A nanobody against a MaoC family dehydratase

The surface our binder covers is made almost entirely of loops, with a single strand residue among them. It mixes aromatic rings, arginines and exposed backbone, and it belongs to a MaoC family dehydratase from the Terrabacteria group.

Here is the target: MQQGKTYQELNIGDRASLKKQITESDVFQFAAVSGDNNPLHLDEEYASRTRFQGRIAHGMLSASLISALIGTVLPGSGNIYVSQTLNFRAPVWFGDVIEAEVEVVEKMERFRVRLRTVCRNQDGVTVIDGEAIVLPPH

And here is the starting nanobody: QVQLQESGGGLVQAGGSLRLSCAASGTIFSDQFMGWYRQAPGKEREFVATIFNTGKTKYADSVKGRFTISRDNAKNTVYLQMNSLKPEDTAVYYCAVLSFFNPDFDYWGQGTQVTVSS

Backbone model:
């Protein structure tokens, strides 16, 4: 059993990351499970007529890596994911490798913790930034 | 506010080359990307090339292998190198700054004429 960190065990500046390649299969599976069938993500002919000139991955698919990181690594299991802000900064292309990173930036009242959350592609370009509030065990 | 000024257009014989430049005045934000579009007489404006804020480039099928988009971030300038020009490339070429997040911040240049003679 993986053990997550408690509020007391978290320190400002603690960070973790994880990487995932975003594949066409991932995009189609995300559309199926989420219901987000926007042709921008699925239909190459449609997407080629947009400003992106081709399909891009769902922003929320890339953002889901933050949830995986928070729930399995830092703080890890046992924390409650309270809120998340997301700013989408750049397109994610099929085949891109996305690295999610979280950093503890504030320990707040009532055992809440603020995390800086970011996703970057393989070239170090920020594709998502934002913040999460989590409630670790205490 | 961004203003765009294209240059480098002109008259060229088929098979020749031109290099277009587009200088941006003002701030280009990290969620914006730059591209080239063109409009021939009696036709709709069409996509030519884009360089995204990730560095990825994309081209219309009609220009692949002949045109190259590049960007000089220090000069806030995007370029379009056009080789092996054809009469079908004759058009007014427009520089654009497009936003990923907010299309209200799309900006267009005045255009530069490219004429390719046979």
């Amino acid at each position: 059993m993986q053990q997550g960190k408690t509020y007391q065990e978290l320190n400002i500046g603690d960070r973790a990351s994880l990487k995932k390649q975003i594949t066409e299969s991932d995009v189609f599976q995300f559309a199926a499970v989420s219901g987000d069938n926007n042709p921008l993500h699925l239909d190459e002919e449609y997407a080629s007529r947009t400003r992106f000139q081709g399909r891009i991955a769902h922003g929320m698919l890339s953002a889901s890596l933050i949830s995986a990181l928070i729930g399995t690594v830092l703080p890890g299991s046992g924390n409650i994911y309270v809120s998340q802000t997301l700013n989408f900064r750049a397109p994610v292309w099929f085949g891109d490798v996305i690295e999610a990173e979280v950093e503890v930036v504030e320990k707040m009242e009532r055992f809440r913790v603020r995390l800086r959350t970011v996703c970057r592609n393989q070239d170090g370009v920020t594709v998502i930034d934002g913040e999460a509030i989590v409630l670790p065990p205490h | 506010q961004v203003q765009l000024q294209e240059s480098g257009g002109g008259l060229v014989q088929a098979g020749g080359s031109l290099r277009l430049s587009c200088a941006a005045s003002g701030t280009i934000f990290s969620d914006q990307f730059m591209g080239w579009y063109r409009q021939a007489p009696g036709k709709e404006r069409e996509f030519v090339a884009t360089i995204f804020n990730t560095g990825k480039t994309k081209y219309a099928d009609s220009v692949k292998g002949r045109f190259t988009i590049s960007r000089d971030n220090a000069k806030n300038t995007v370029y379009l190198q056009m080789n092996s020009l054809k009469p079908e490339d004759t058009a007014v070429y427009y520089c654009a700054v497009l936003s990923f997040f907010n299309p209200d911040f799309d900006y267009w240049g005045q255009g530069t004429q490219v004429t390719v003679s046979s």

Every structure and every verdict on binding here comes from computation rather than experiment. Residues are numbered sequentially along each chain, not by an antibody scheme. Target residues are always marked as such, and all others are the binder's. We compare each candidate with the running best, which at first is the starting nanobody.

1. We begin with Q32Y+F101Y. Gln32, in CDR1, has no stable contact with the target, while Phe101, in CDR3, grazes target Phe88. Predicted binding is improved, and both changes enter the running best. Tyr32 stays out of contact, but Tyr101 rests against target Phe88 and hydrogen bonds to its backbone. That bond is a plausible source of the gain, though the changes are not tested separately.

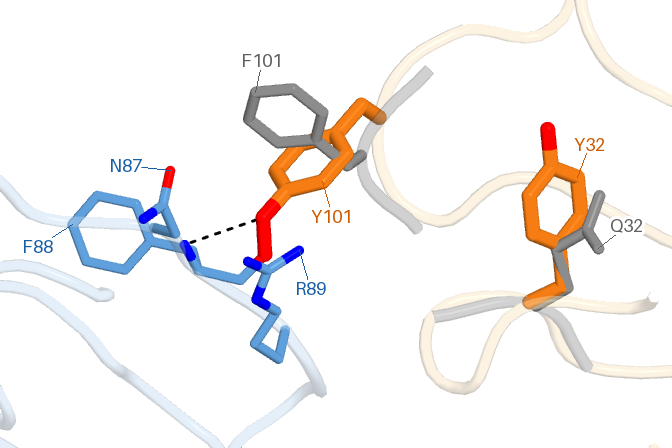
F101Y and Q32Y with target Asn87, Phe88 and Arg89; in the close-ups, old side chains are gray, new ones orange and target residues blue. Throughout, dashed lines are the polar contacts of just the one model drawn; the text counts only contacts that most of the models share.

2. Next comes L98V+D106E, both in CDR3. Leu98 brushes target Arg51, and Asp106 forms a salt bridge with it. The pair is predicted to diminish binding and is set aside. Val98 lies against the arginine, but Glu106 makes no bridge. Since the charge is conserved, the position of the carboxylate probably matters.

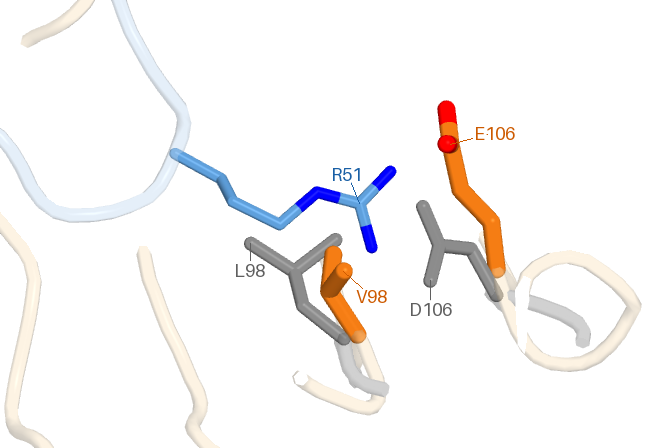
L98V and D106E with target Arg51.

3. In N53R+Y101G, both old residues hydrogen bond to backbone: Asn53, in CDR2, to that of target Arg89, and Tyr101 to that of target Phe88. Asn53 also contacts target Ala90. Predicted binding is reduced, so the running best stands. Arg53 bonds to the backbone of target Thr126 instead, and Gly101 loses contact. The new bond apparently cannot replace those given up.

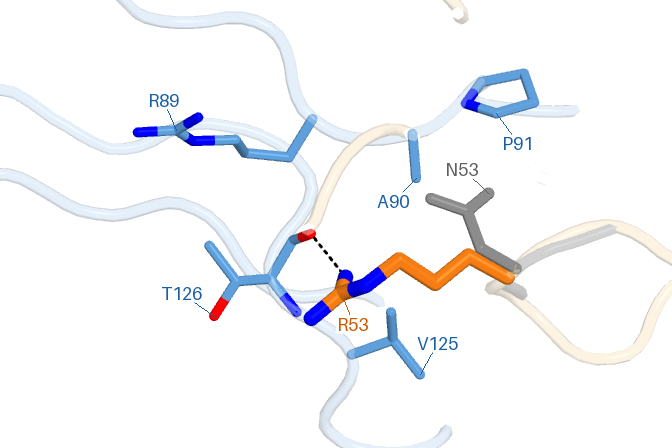
N53R with target Arg89, Ala90, Pro91, Val125 and Thr126.

4. Now consider T57I+Y101N. Thr57, in CDR2, has no lasting contact, while Tyr101 both leans on target Phe88 and bonds to its backbone. This candidate is predicted to boost binding and becomes the running best. Ile57 remains off the target. Asn101 keeps the backbone bond, and neighboring Phe100 regains a contact with target Arg89. The ring at 101 seems dispensable, although either change could supply the gain.

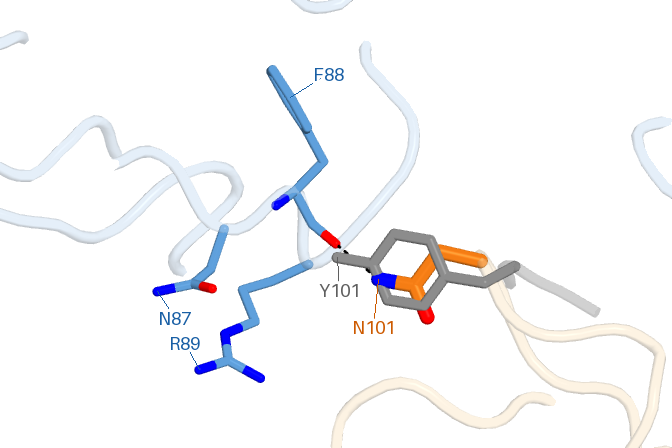
Y101N with target Asn87, Phe88 and Arg89.

5. D31G+T54I alters CDR1 and CDR2. Asp31 lies against target Arg89, and Thr54 contacts target Pro91 and hydrogen bonds to target Trp93. Predicted binding is reduced, and neither change is kept. Gly31 only skims the arginine, and Ile54 grazes target Asp123 and Val125. Next door, Asn53 loses its hold on target Arg89 and Ala90, which suggests that the larger, nonpolar side chain shifts the loop.

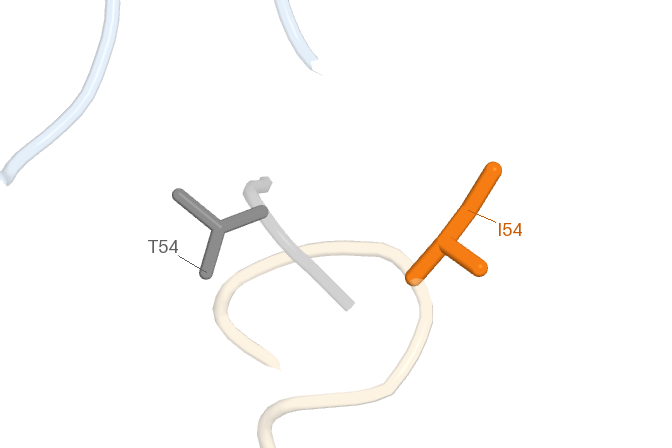
T54I, with the old binder laid onto the new pose and no target residue near enough to draw.

6. With P103D+D106L we return to CDR3, where Pro103 lightly touches target Arg51 and Asp106 pairs with its charge. The result is reduced predicted binding, and the running best stays. Asp103 takes over the salt bridge, Leu106 makes no contact, and Phe33 loses touch with target Phe52. A bridge from another position may not be an equal substitute.

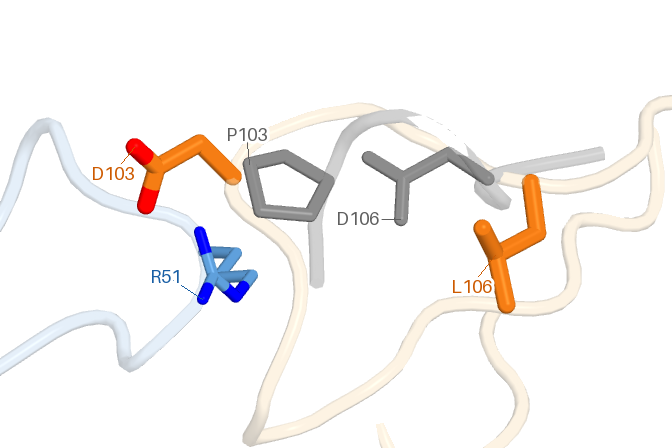
P103D and D106L with target Arg51.

7. Our next candidate is F33L+S99D. Phe33, in CDR1, rests on target Arg51 and Phe52, and Ser99, in CDR3, bonds to that arginine through its own backbone. Predicted binding is sharply reduced, and the pair is dropped. Asp99 preserves the backbone bond, while Leu33 reaches only the arginine. Losing the aromatic contact may be costly, though the new charge at 99 could also contribute.

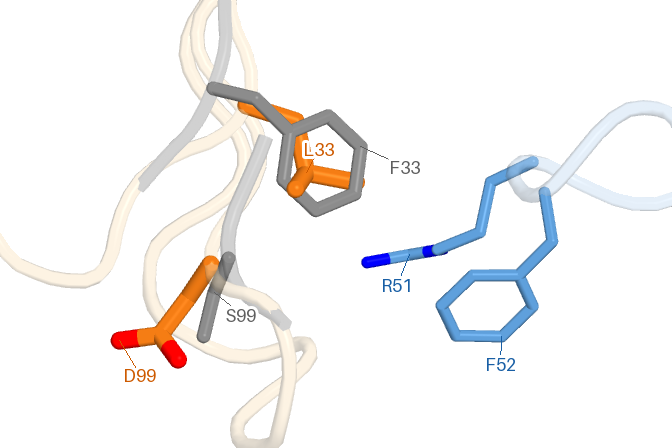
F33L and S99D with target Arg51 and Phe52.

8. F52Y+T54I lies within CDR2. The binder's Phe52 meets target Phe52 and Trp93, and Thr54 engages target Pro91 and Trp93. Together the changes are predicted to diminish binding greatly, and we keep neither. Tyr52 trades target Phe52 for target Pro91, Ile54 sits against target Asp123, and Asn53 again loses its contacts. Ile54 is the common suspect, and the added hydroxyl at 52 may compound the disturbance.

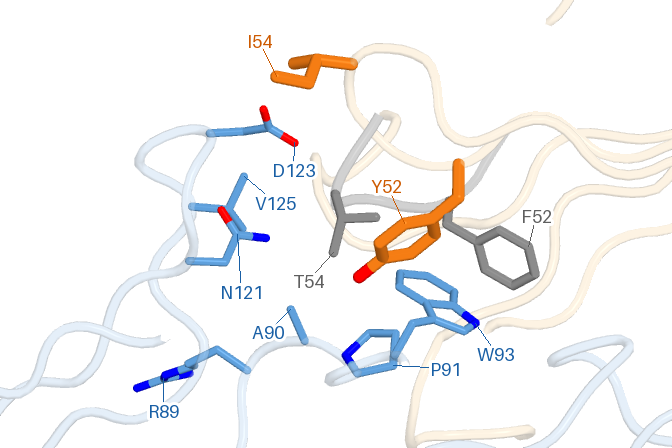
F52Y and T54I with target residues including Pro91, Trp93 and Asp123.

9. Staying in CDR2, we have N53V+K58R. Asn53 holds the backbone of target Arg89. Lys58 bonds to the backbone of target Phe52 and Gln53, and lies along target Gln53 and Trp93. Predicted binding is greatly reduced, leaving the running best in place. Valine's side chain cannot hydrogen bond, and Arg58 retains only target Gln53. Lost backbone bonds at both positions are the likely cost.

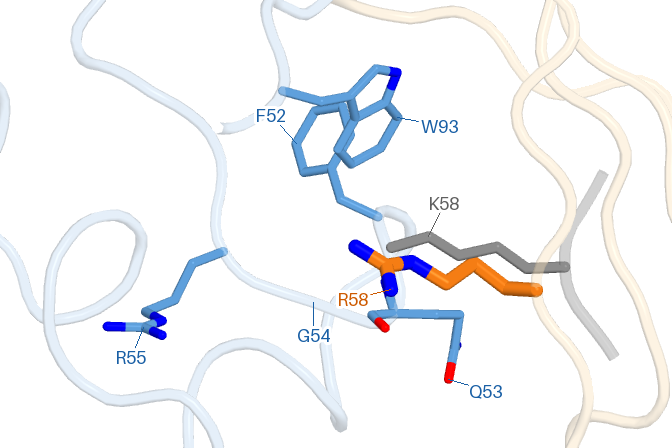
K58R with target Phe52, Gln53, Gly54, Arg55 and Trp93.

10. F29L+F33D replaces two CDR1 rings. Phe29 has no stable target contact, whereas Phe33 covers target Arg51 and Phe52. The candidate is predicted to diminish binding and is not retained. Neither new residue holds the target, so an acid at 33 does not find the arginine. The missing Phe33 ring is the simplest explanation.

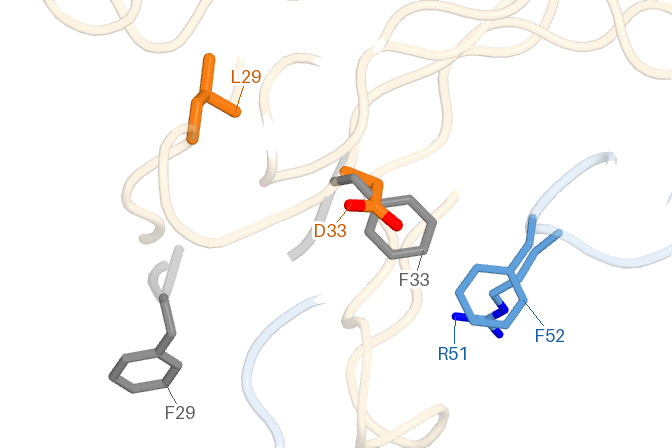
F33D and F29L with target Arg51 and Phe52.

11. In S99I+P103V, the old serine bonds through its backbone to target Arg51, and the proline just reaches the same residue. Here predicted binding is reduced, and the running best holds. Ile99 keeps the bond, while Val103 and the binder's Phe52 settle against the arginine. These contacts do not explain the decline.

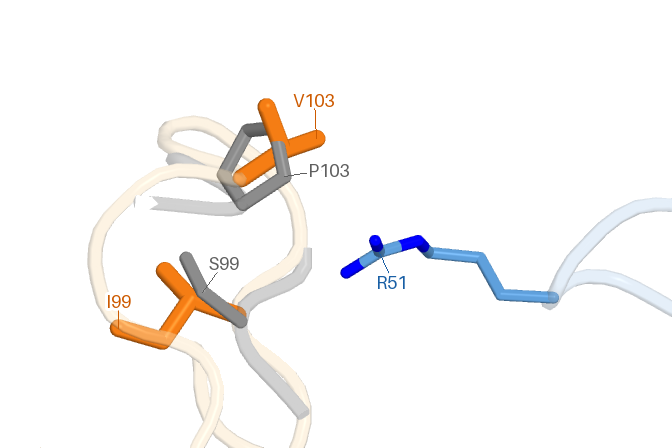
S99I and P103V with target Arg51.

12. Now take F100R+D106L. Phe100, in CDR3, nestles among target Phe52, Phe88, Arg89, Ala90 and Pro91, and Asp106 bridges to target Arg51. Predicted binding is reduced, so both changes are discarded. Arg100 keeps those neighbors except target Arg89, but brings a charge into largely nonpolar surroundings. Leu106 gives up the salt bridge. Either could account for the loss.

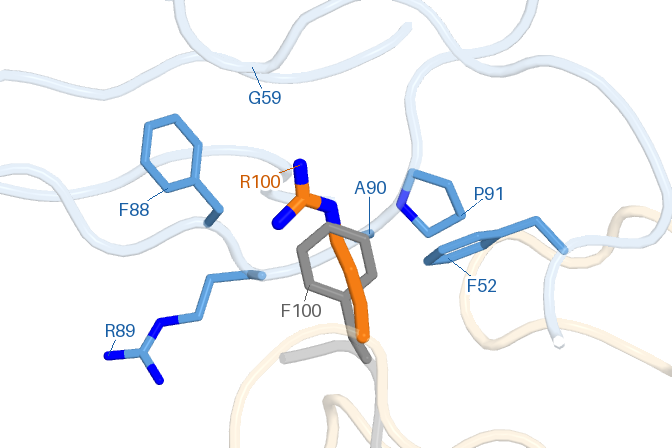
F100R with target residues including Phe52, Phe88, Ala90 and Pro91.

13. K56L+P103E changes a CDR2 lysine that lies against target Trp93 and the proline that grazes target Arg51. Predicted binding is essentially unchanged, and the running best is not replaced. Leu56 maintains the tryptophan contact, and Glu103 adds a salt bridge to the arginine. With Asp106 already there, another acid may add little, or the two changes may offset each other.

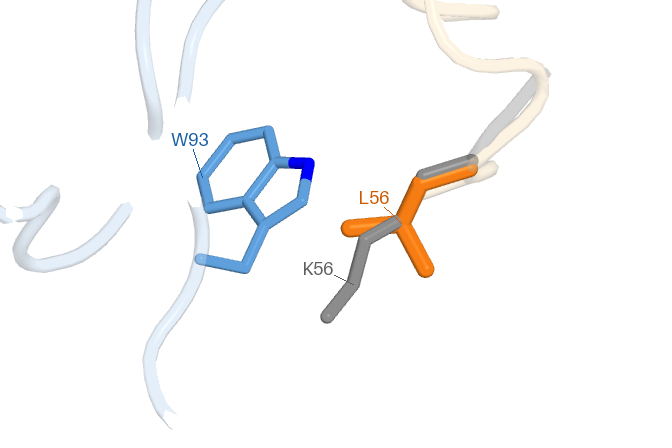
K56L with target Trp93.

14. T54Y+L98W introduces two aromatic side chains. Thr54 sits by target Pro91 and bonds to target Trp93, while Leu98 brushes target Arg51. The pair is predicted to diminish binding severely and is left behind. Tyr54 still bonds to the tryptophan, and Trp98 leans on the arginine. However, Asn53 loses its contacts and Phe33 leaves target Arg51, so the added bulk probably displaces useful neighbors.

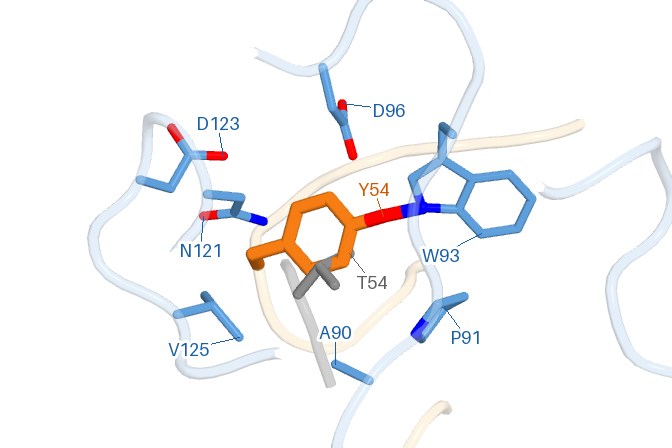
T54Y with target residues including Pro91, Trp93 and Val125.

15. In T54Y+F100L, the threonine beside target Pro91 and Trp93 changes along with the ring lodged between target Phe52 and target residues 88 to 91. Predicted binding is much reduced, and the running best remains. Tyr54 makes broad contact, but Leu100 misses target Phe88 and Asn53 lets go again. Every replacement of Thr54 so far comes with that loss at Asn53, suggesting that a larger residue here pulls the asparagine off its backbone partner.

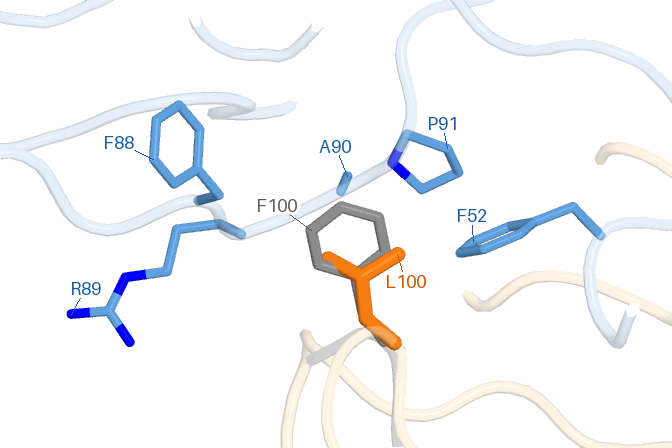
F100L with target Phe52, Phe88, Arg89, Ala90 and Pro91.

16. F29L+M34T takes us back to CDR1, where neither Phe29 nor Met34 has a lasting target contact. Predicted binding is improved, and this becomes the running best. Leu29 and Thr34 also stay off the target, so their contacts offer no explanation. An effect on loop shape is possible, but that is conjecture.

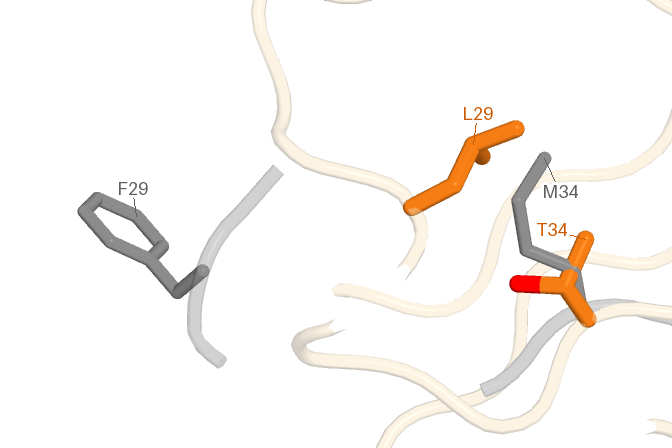
F29L and M34T, with the old binder laid onto the new pose and no target residue near enough to draw.

17. We turn to F33N+S99D. Phe33 now contacts target Arg51, Phe52 and Pro91, and the Ser99 backbone bonds to the arginine. These changes are predicted to diminish binding sharply and are not adopted. Asp99 keeps the bond, but Asn33 loses contact, and Leu98 slips from target Arg51. Removing the ring is again a likely cause, although Asp99 is present in both of the steep declines involving position 33 and may share the blame.

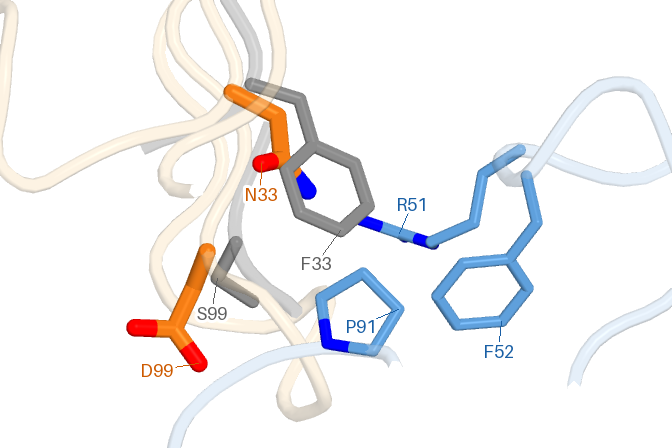
F33N and S99D with target Arg51, Phe52 and Pro91.

The overall best is candidate 16, which carries F29L+Q32Y+M34T+T57I+F101N relative to the start. Its predicted binding is greatly improved over the starting nanobody, and its interface is modelled with confidence.

Here is its sequence: QVQLQESGGGLVQAGGSLRLSCAASGTILSDYFTGWYRQAPGKEREFVATIFNTGKIKYADSVKGRFTISRDNAKNTVYLQMNSLKPEDTAVYYCAVLSFNNPDFDYWGQGTQVTVSS

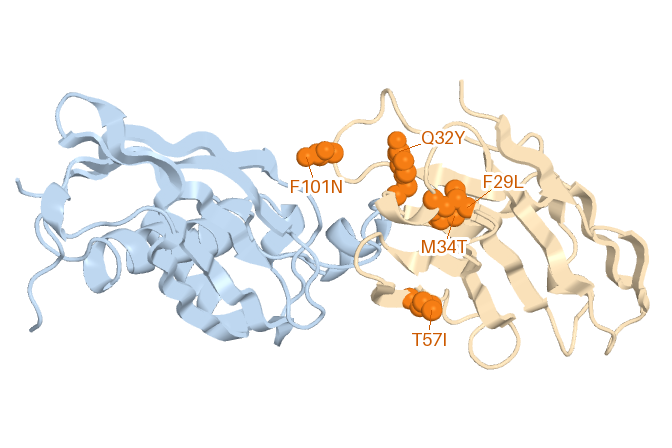
The whole final complex, with the target pale blue, the binder pale orange and side chains that differ from the start as orange spheres.

So what does this target want? The predictions favor phenylalanine at binder positions 33, 52 and 100, gathered around target Phe52 and reaching out to target Phe88, Pro91 and Trp93. They favor polar side chains that meet exposed backbone: Asn53 for target Arg89, Lys58 for target Phe52 and Gln53, and Asn101 for target Phe88. Target Arg51 is best served by the short acid Asp106, alongside Leu98 and the backbone of Ser99. Framework Phe47 on target Gln53 and Lys56 on target Trp93 complete the interface.

The predictions argue against enlarging Thr54, replacing the central rings, or lengthening, moving or removing the acid at 106. Because the changes come in pairs, each of these preferences is an inference. Overall, the favored designs preserve that core, add a backbone bond at 101, and otherwise vary only residues that do not touch the target.